The target is an HMA2 domain-containing protein from Treponema sp., and the sequence shown may be a single domain of it.

Target sequence: MIITSFIPGRVRLRAKIFTDAELYVRAESIFKNSFGNAIKNYEYNPLNGSILIEYDSTKIPLENLMLRQDFFKKLNYQAEHFSAKNRDVIVTMLDELEKLLKEL

Starting minibinder: GPPTPEERAEVKAAEEKEFLYFLYALKGPQYFASGDEEKIRLYYRAKREYRRMQRRVRRIRAQ

This is the structural model for those sequences.
Amino acid sequence: MIITSFIPGRVRLRAKIFTDAELYVRAESIFKNSFGNAIKNYEYNPLNGSILIEYDSTKIPLENLMLRQDFFKKLNYQAEHFSAKNRDVIVTMLDELEKLLKEL
Amino acid sequence: GPPTPEERAEVKAAEEKEFLYFLYALKGPQYFASGDEEKIRLYYRAKREYRRMQRRVRRIRAQ
Repeated sequence: MIITSFIPGRVRLRAKIFTDAELYVRAESIFKNSFGNAIKNYEYNPLNGSILIEYDSTKIPLENLMLRQDFFKKLNYQAEHFSAKNRDVIVTMLDELEKLLKEL
Repeated sequence: GPPTPEERAEVKAAEEKEFLYFLYALKGPQYFASGDEEKIRLYYRAKREYRRMQRRVRRIRAQ
């Protein structure tokens, strides 16, 4: 995952996994279920796997996310190296992500 | 050409820092609302460091 731009309250992300329609739909569902109340605007570009998010930072549990940084580092490694070979690993990690975010 | 061992270590270190920079990006509104010059400086430093890191990684991967 690459942060292609950020300013206060707005980030743009790009990741190869977001060009896979099934993985994107799963990731979007997890993200919106967990942080939907923090989102002010959300735009998705399937052609390049880019997501623009405008957000309310007071509604994001940043400290709790930091406590789980080892999981997010591992997920990012798999996403950076996305291919047919690790697709099933990423699906499993998205299921783990959903459980993790419900516990926050 | 293929990356050297040192260049592979640089890429790995950058990948490990990606989430921390994402958290810094998300903290922007709180840092600016605080009016704390040190926090605002840290935000801009993190943004500058992140862009430098990503440019370096992109160059290594494209060689």

All structures here are predicted, and every effect on binding is judged from those models rather than measured.

Step 1 applies F19L/Y43W/K47I to the starting design and is predicted to destabilize the complex severely. Binder Phe19 normally lies against target Leu65, Gln69 and Phe72, Tyr43 against target Phe6 and Pro8, and Lys47 hydrogen-bonds to the Phe6 backbone. Leucine offers less surface, tryptophan needs more room, and isoleucine has no side-chain donor. The variant has no reliable binding pose, so the cause cannot be singled out.

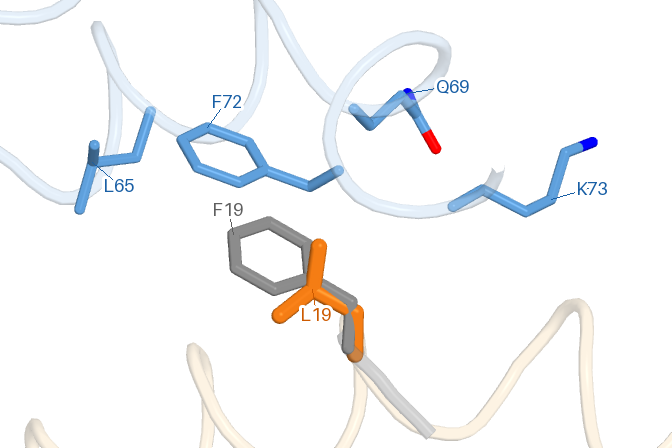
F19L near target Leu65, Gln69, Phe72 and Lys73, with the old side chain gray, the new one orange and target residues blue. Dashes in these pictures mark polar contacts in a single prediction; the discussion ignores those that don't recur across predictions.

Step 2, L23A/K27E, is predicted to weaken binding greatly. Binder Leu23 covers target Leu65 and Met66, while Lys27 rests on target Leu62. Alanine is probably too short to reach, and glutamate brings a charge closer to this nonpolar patch, though the model cannot place the variant with any certainty.

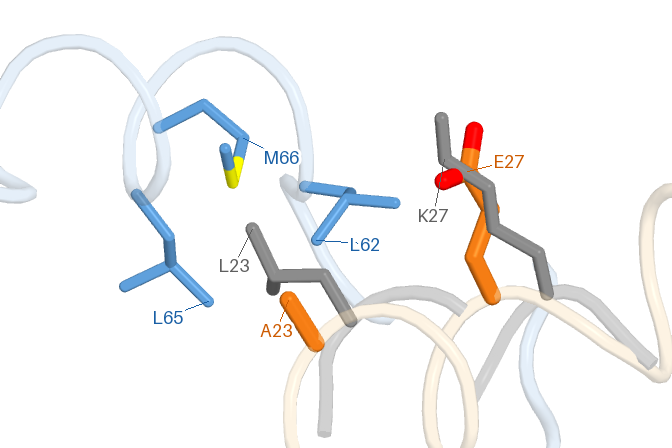
L23A and K27E beside target Leu62, Leu65 and Met66.

In step 3, F19W/F32E/R61K is predicted to destabilize the complex heavily. Tryptophan may overfill the site of binder Phe19, and glutamate is a poor substitute for the Phe32 ring on target Pro8. Lysine keeps the charge, though not the geometry, of the salt bridge from binder Arg61 to target Glu80. No dependable pose emerges to test these ideas.

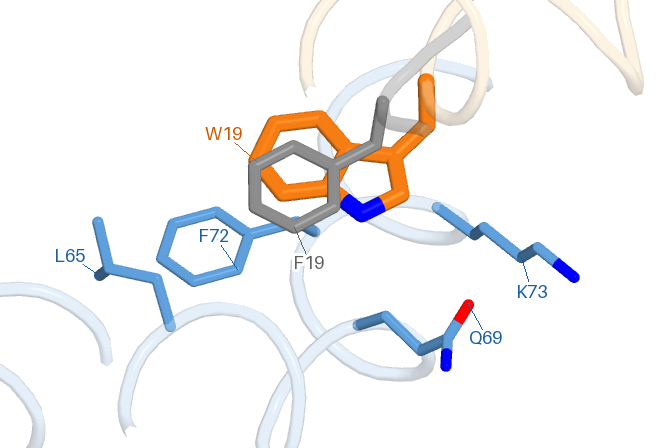
F19W with target Leu65, Gln69, Phe72 and Lys73.

Step 4 tries P29W/R51H/R61K, and predicted binding is far weaker, with docking left uncertain. Binder Pro29 nestles among target Pro8, Gly9, Tyr55 and Ser57, where a tryptophan may not fit. The shorter histidine may also miss the hydrogen bond that binder Arg51 makes to the backbone of target Thr4.

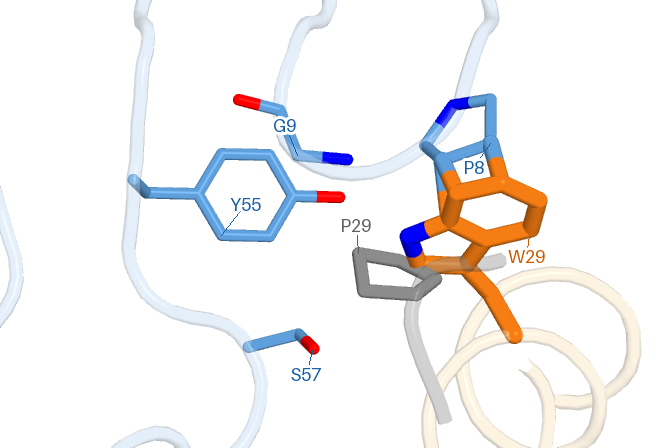
P29W among target Pro8, Gly9, Tyr55 and Ser57.

With P29A/Y50V/R61I, step 5 is predicted to destabilize the complex sharply. Binder Tyr50 both leans on target Ile3 and hydrogen-bonds to its backbone, a double role valine cannot fill. Isoleucine cannot form a salt bridge to target Glu80, and alanine lacks the shape and rigidity of binder Pro29. The pose is too uncertain to show which matters most.

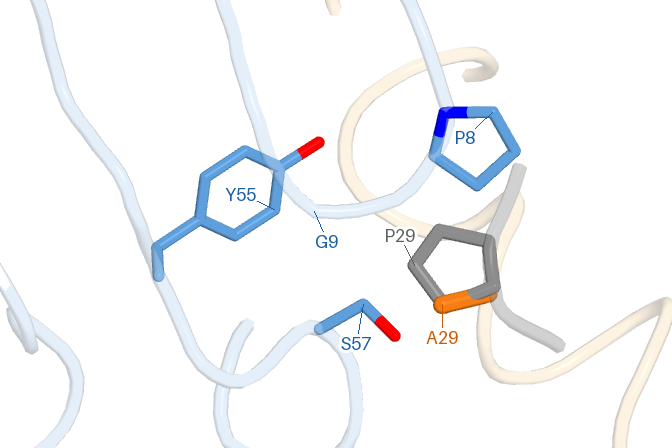
P29A with target Pro8, Gly9, Tyr55 and Ser57.

Step 6, L23K/Y43F/R61H, is expected to weaken binding drastically and yields no trustworthy pose. Lysine puts a charge where binder Leu23 met target Leu65 and Met66, and the mostly neutral histidine is a weak partner for target Glu80. Removing the hydroxyl of binder Tyr43 looks milder, but is not tested alone.

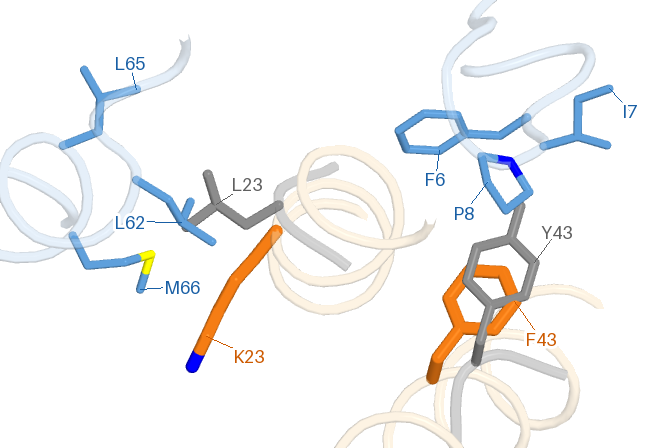
L23K and Y43F with target Phe6, Ile7, Pro8, Leu62, Leu65 and Met66.

Step 7 introduces L20V/A25E, which is predicted to destabilize the complex greatly. Binder Leu20 only grazes target Met66, but Ala25 sits against target Phe6 and hydrogen-bonds through its backbone to target Tyr55. A larger, charged residue could disrupt that close approach, although no clear pose is available to confirm it.

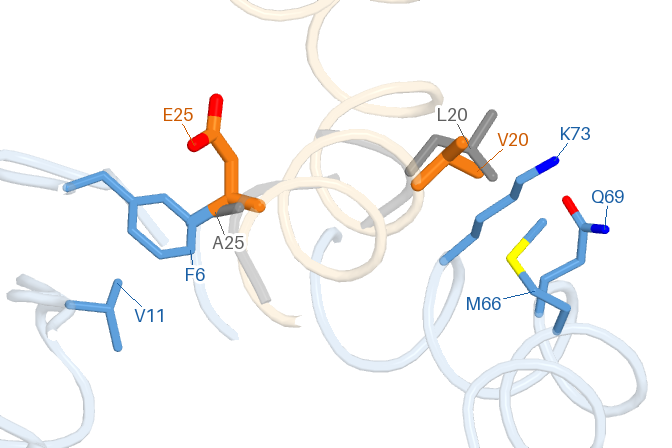
A25E and L20V near target Phe6, Val11, Met66, Gln69 and Lys73.

In step 8, F32Y/K47G is predicted to weaken binding. Binder Tyr32 keeps the contact with target Pro8, but Gly47 loses the hydrogen bond to the backbone of target Phe6 and hardly reaches that residue. A new hydrogen bond from binder Tyr43 to the backbone of target Ile7 does not compensate. The missing lysine is the likelier cause, and glycine may also loosen the helix.

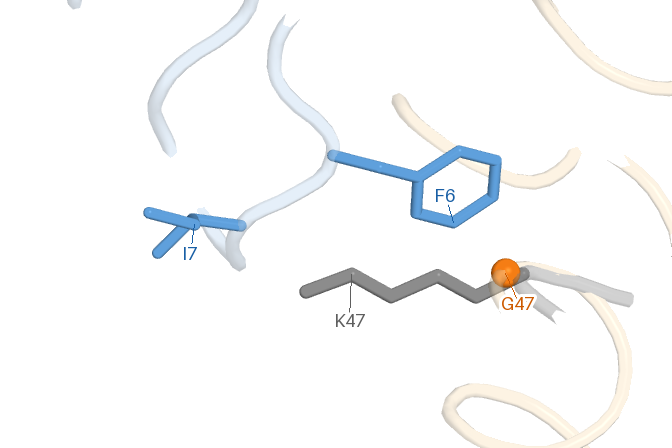
K47G beside target Phe6 and Ile7.

Step 9, L23I/G28S/Y50D, brings a large predicted destabilization of the complex, with no settled pose. Aspartate removes the ring that binder Tyr50 lays on target Ile3. Isoleucine remains hydrophobic, but its branching may suit target Leu65 and Met66 less well, and serine adds bulk where binder Gly28 just brushes target Pro8.

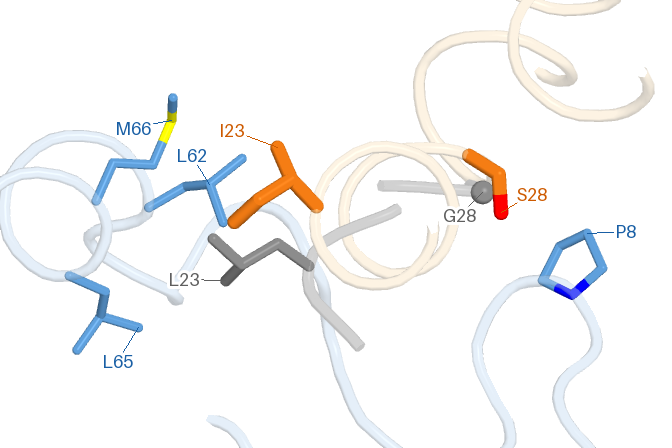
L23I and G28S with target Pro8, Leu62, Leu65 and Met66.

A25F/P29M, in step 10, is predicted to weaken binding severely. Both changes enlarge compact binder residues, one against target Phe6 and the other against target Pro8, Gly9, Tyr55 and Ser57. The variant is not placed reliably, but crowding is plausible, since added hydrophobic surface helps only where there is room.

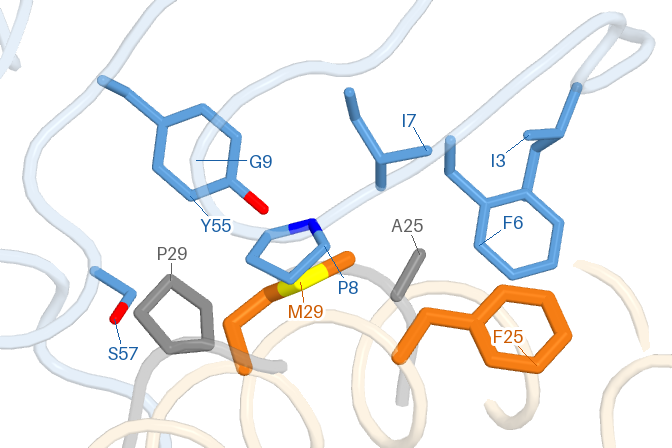
P29M and A25F with target Ile3, Phe6, Ile7, Pro8, Gly9, Tyr55 and Ser57.

Step 11 makes E18S/R51H and is predicted to leave the complex much less stable, its arrangement uncertain. Serine removes a negative charge near target Glu80, which ought to help, but is probably too short to cover target Met1 and Asn76 as binder Glu18 does. The hydrogen bond from binder Arg51 to target Thr4 is also at risk.

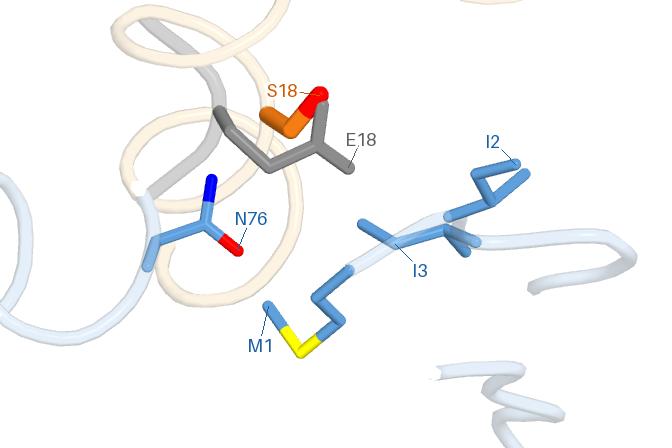
E18S near target Met1, Ile2, Ile3 and Asn76.

For step 12, F19N/Y43T, the prediction is far weaker binding and no credible pose. Small polar side chains replace the binder rings that cover target Leu65, Gln69 and Phe72 in one place and Phe6 and Pro8 in another. The likely cost is buried nonpolar surface on both binder helices.

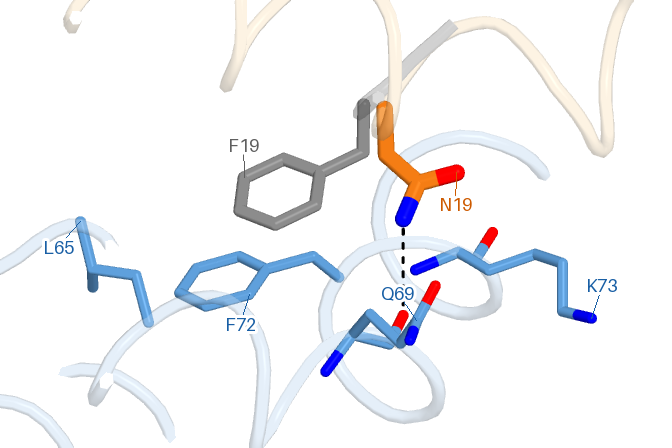
F19N with target Leu65, Gln69, Phe72 and Lys73.

Step 13, E15R/L26I/P29K, is predicted to destabilize the complex strongly, leaving its pose unresolved. Arginine could relieve the repulsion between binder Glu15 and target Glu80, but may sacrifice a hydrogen bond to target His81. Isoleucine reshapes the fit of binder Leu26 against target Tyr55 and Leu62, and lysine puts a long, charged chain in the compact Pro29 site.

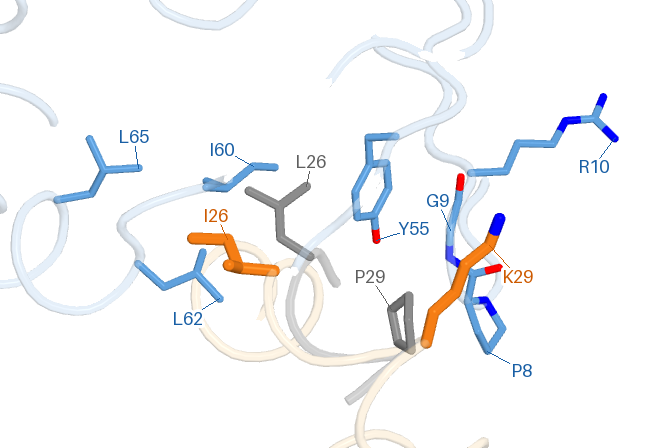
L26I and P29K, laid onto the earlier design's pose, with target Pro8, Gly9, Arg10, Tyr55, Ile60, Leu62 and Leu65.

In step 14, E18S/L23H is predicted to weaken binding greatly, and the binder finds no convincing position. Histidine is more polar and differently shaped than the leucine facing target Leu65 and Met66. Serine again shortens the binder's reach toward target Met1 and Asn76, so either change could be responsible.

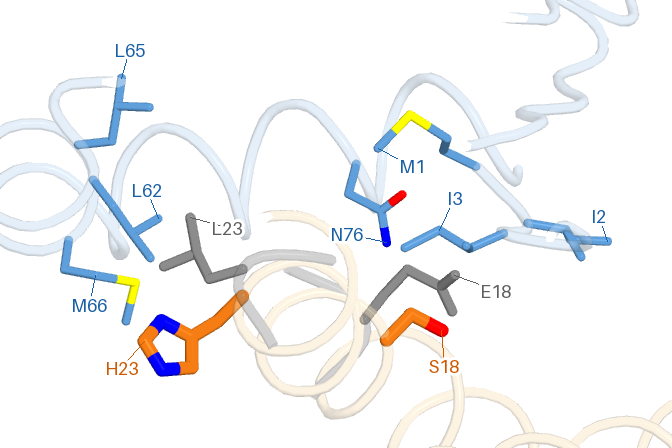
E18S and L23H with target Met1, Ile2, Ile3, Leu62, Leu65, Met66 and Asn76.

Step 15, F32M/A46M, is predicted to stabilize the complex. Binder Met32 rests on target Pro8 as phenylalanine did, and binder position 46 has no lasting target contact before or after. Flexible methionine may fit the proline better, but the contacts do not explain the gain. Both changes are kept, and this design replaces the start as the running best.

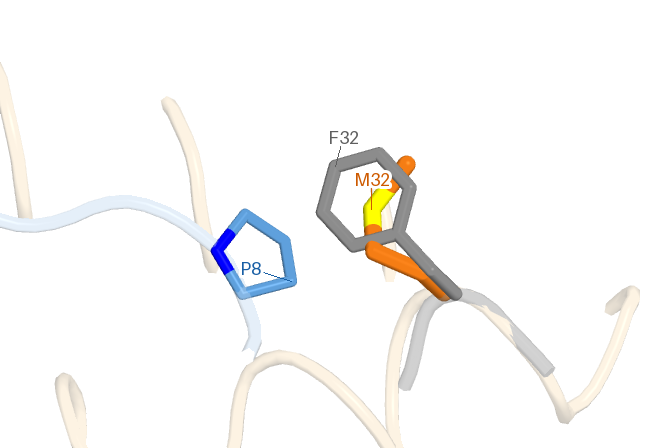
F32M beside target Pro8.

Step 16 adds E37P/Q54R and is predicted to strengthen binding. Binder Gln54 only skimmed target Ile2, whereas the longer Arg54 lies against it, plausibly using the nonpolar part of its chain. Binder position 37 stays clear of the target, so any effect of proline is probably indirect. Although binder Gln30 loses its hydrogen bond to the backbone of target Ser57, the pair joins the running best.

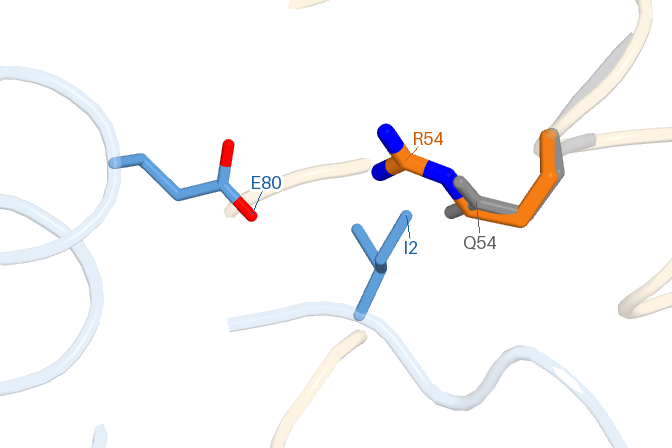
Q54R with target Ile2 and Glu80.

In step 17, A13S/F22L/Y24E is predicted to stabilize the complex relative to the running best. Binder Phe22 touched target Met1, Ile3 and Leu13, while Leu22 keeps only Ile3. Binder positions 13 and 24 make no persistent target contact in either form. Elsewhere in the binder, Met46 now meets target Phe6, Glu18 leaves target Met1 and Asn76, and Lys27 leaves target Leu62. The smaller leucine may let the binder settle differently, but no change is isolated. All three are carried forward.

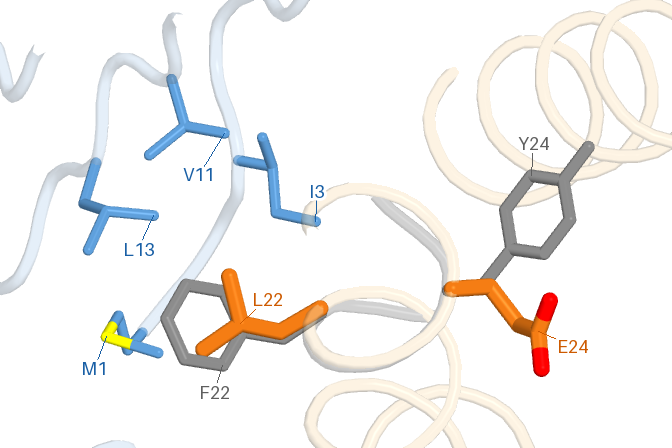
F22L and Y24E with target Met1, Ile3, Val11 and Leu13.

Step 18 tests E16K/A25K on this new running best and is predicted to weaken binding sharply, with no reliable pose. Binder Glu16 lightly touches target Lys73, so the reversal brings like charges together. Lysine is also much larger than binder Ala25. Together with the glutamate and phenylalanine variants, this suggests little spare room beside target Phe6.

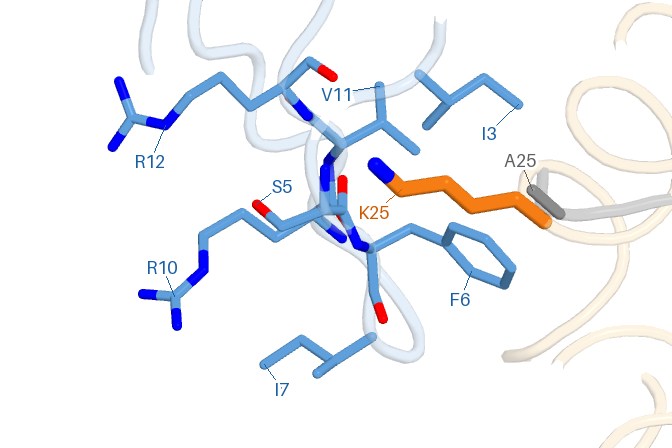
A25K, laid onto the earlier design's pose, with target Ile3, Ser5, Phe6, Ile7, Arg10, Val11 and Arg12.

Step 19, L20Y/G28W, is predicted to destabilize the complex greatly. In the running best, binder Leu20 lies against target Met66, Gln69 and Lys73, but Tyr20 holds no consistent contact. Binder Trp28 reaches target Ile7 and Pro8, where glycine made only glancing contact with Pro8 and Tyr55. Meanwhile binder Glu18, Leu26 and Pro29 lose target Ile2, Val11 and Gly9, respectively. The bulky rings may win a local contact at the expense of the wider fit.

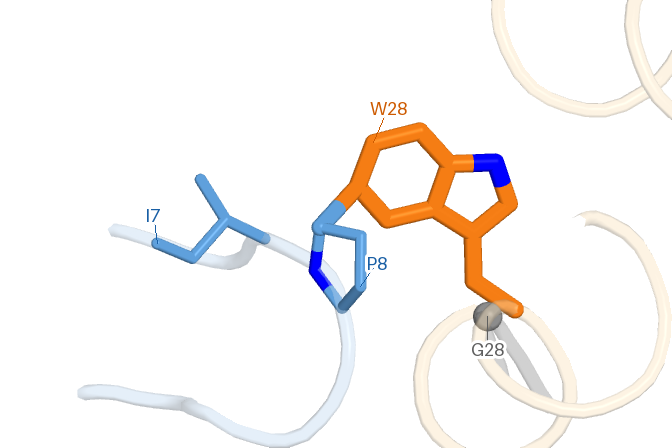
G28W beside target Ile7 and Pro8.

The best design overall comes from step 17 and carries A13S/F22L/Y24E/F32M/E37P/A46M/Q54R. It is predicted to bind far more strongly than the start, and its interface is modelled with confidence.

Final sequence: GPPTPEERAEVKSAEEKEFLYLLEALKGPQYMASGDPEKIRLYYRMKREYRRMRRRVRRIRAQ

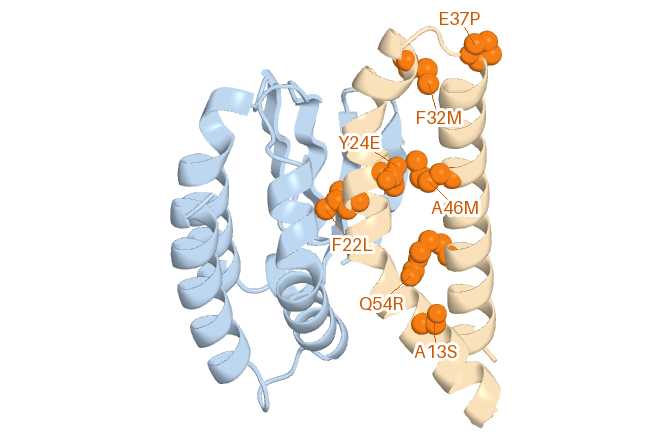
The whole final complex, with the target pale blue, the binder pale orange and side chains that differ from the start as orange spheres.

The predictions favor a binder whose first helix lays nonpolar side chains along the target's helical surface: Phe19 on target Leu65, Gln69 and Phe72, Leu20 on Met66, Gln69 and Lys73, Leu23 on Leu65 and Met66, and Leu26 on Val11, Tyr55 and Leu62. Leucine suffices at binder position 22, against target Ile3. Around target Phe6, Pro8 and Tyr55, the models prefer compact Ala25, Gly28 and Pro29, with the backbones of binder Ala25 and Leu26 hydrogen-bonding to Tyr55. Nearby, binder Met32 covers target Pro8 and Gln30 hydrogen-bonds to target Ser57.

On the binder's second helix, the predictions favor Tyr43 over target Phe6 and Pro8, with Met46 also on Phe6. Binder Lys47 and Tyr50 combine nonpolar contact with hydrogen bonds to the backbones of target Phe6 and Ile3, respectively. Long, positive side chains suit binder positions 54 and 61, with Arg54 along target Ile2 and Arg61 paired with target Glu80.

The predictions argue against bulk at binder positions 25, 28 and 29, polar or shortened side chains at 19 and 23, and loss of the backbone-binding side chains at 47 and 50. Since every step combines changes, these are patterns rather than verdicts on single residues. The predicted gains all come from steps that leave those positions intact and adjust the residues around them.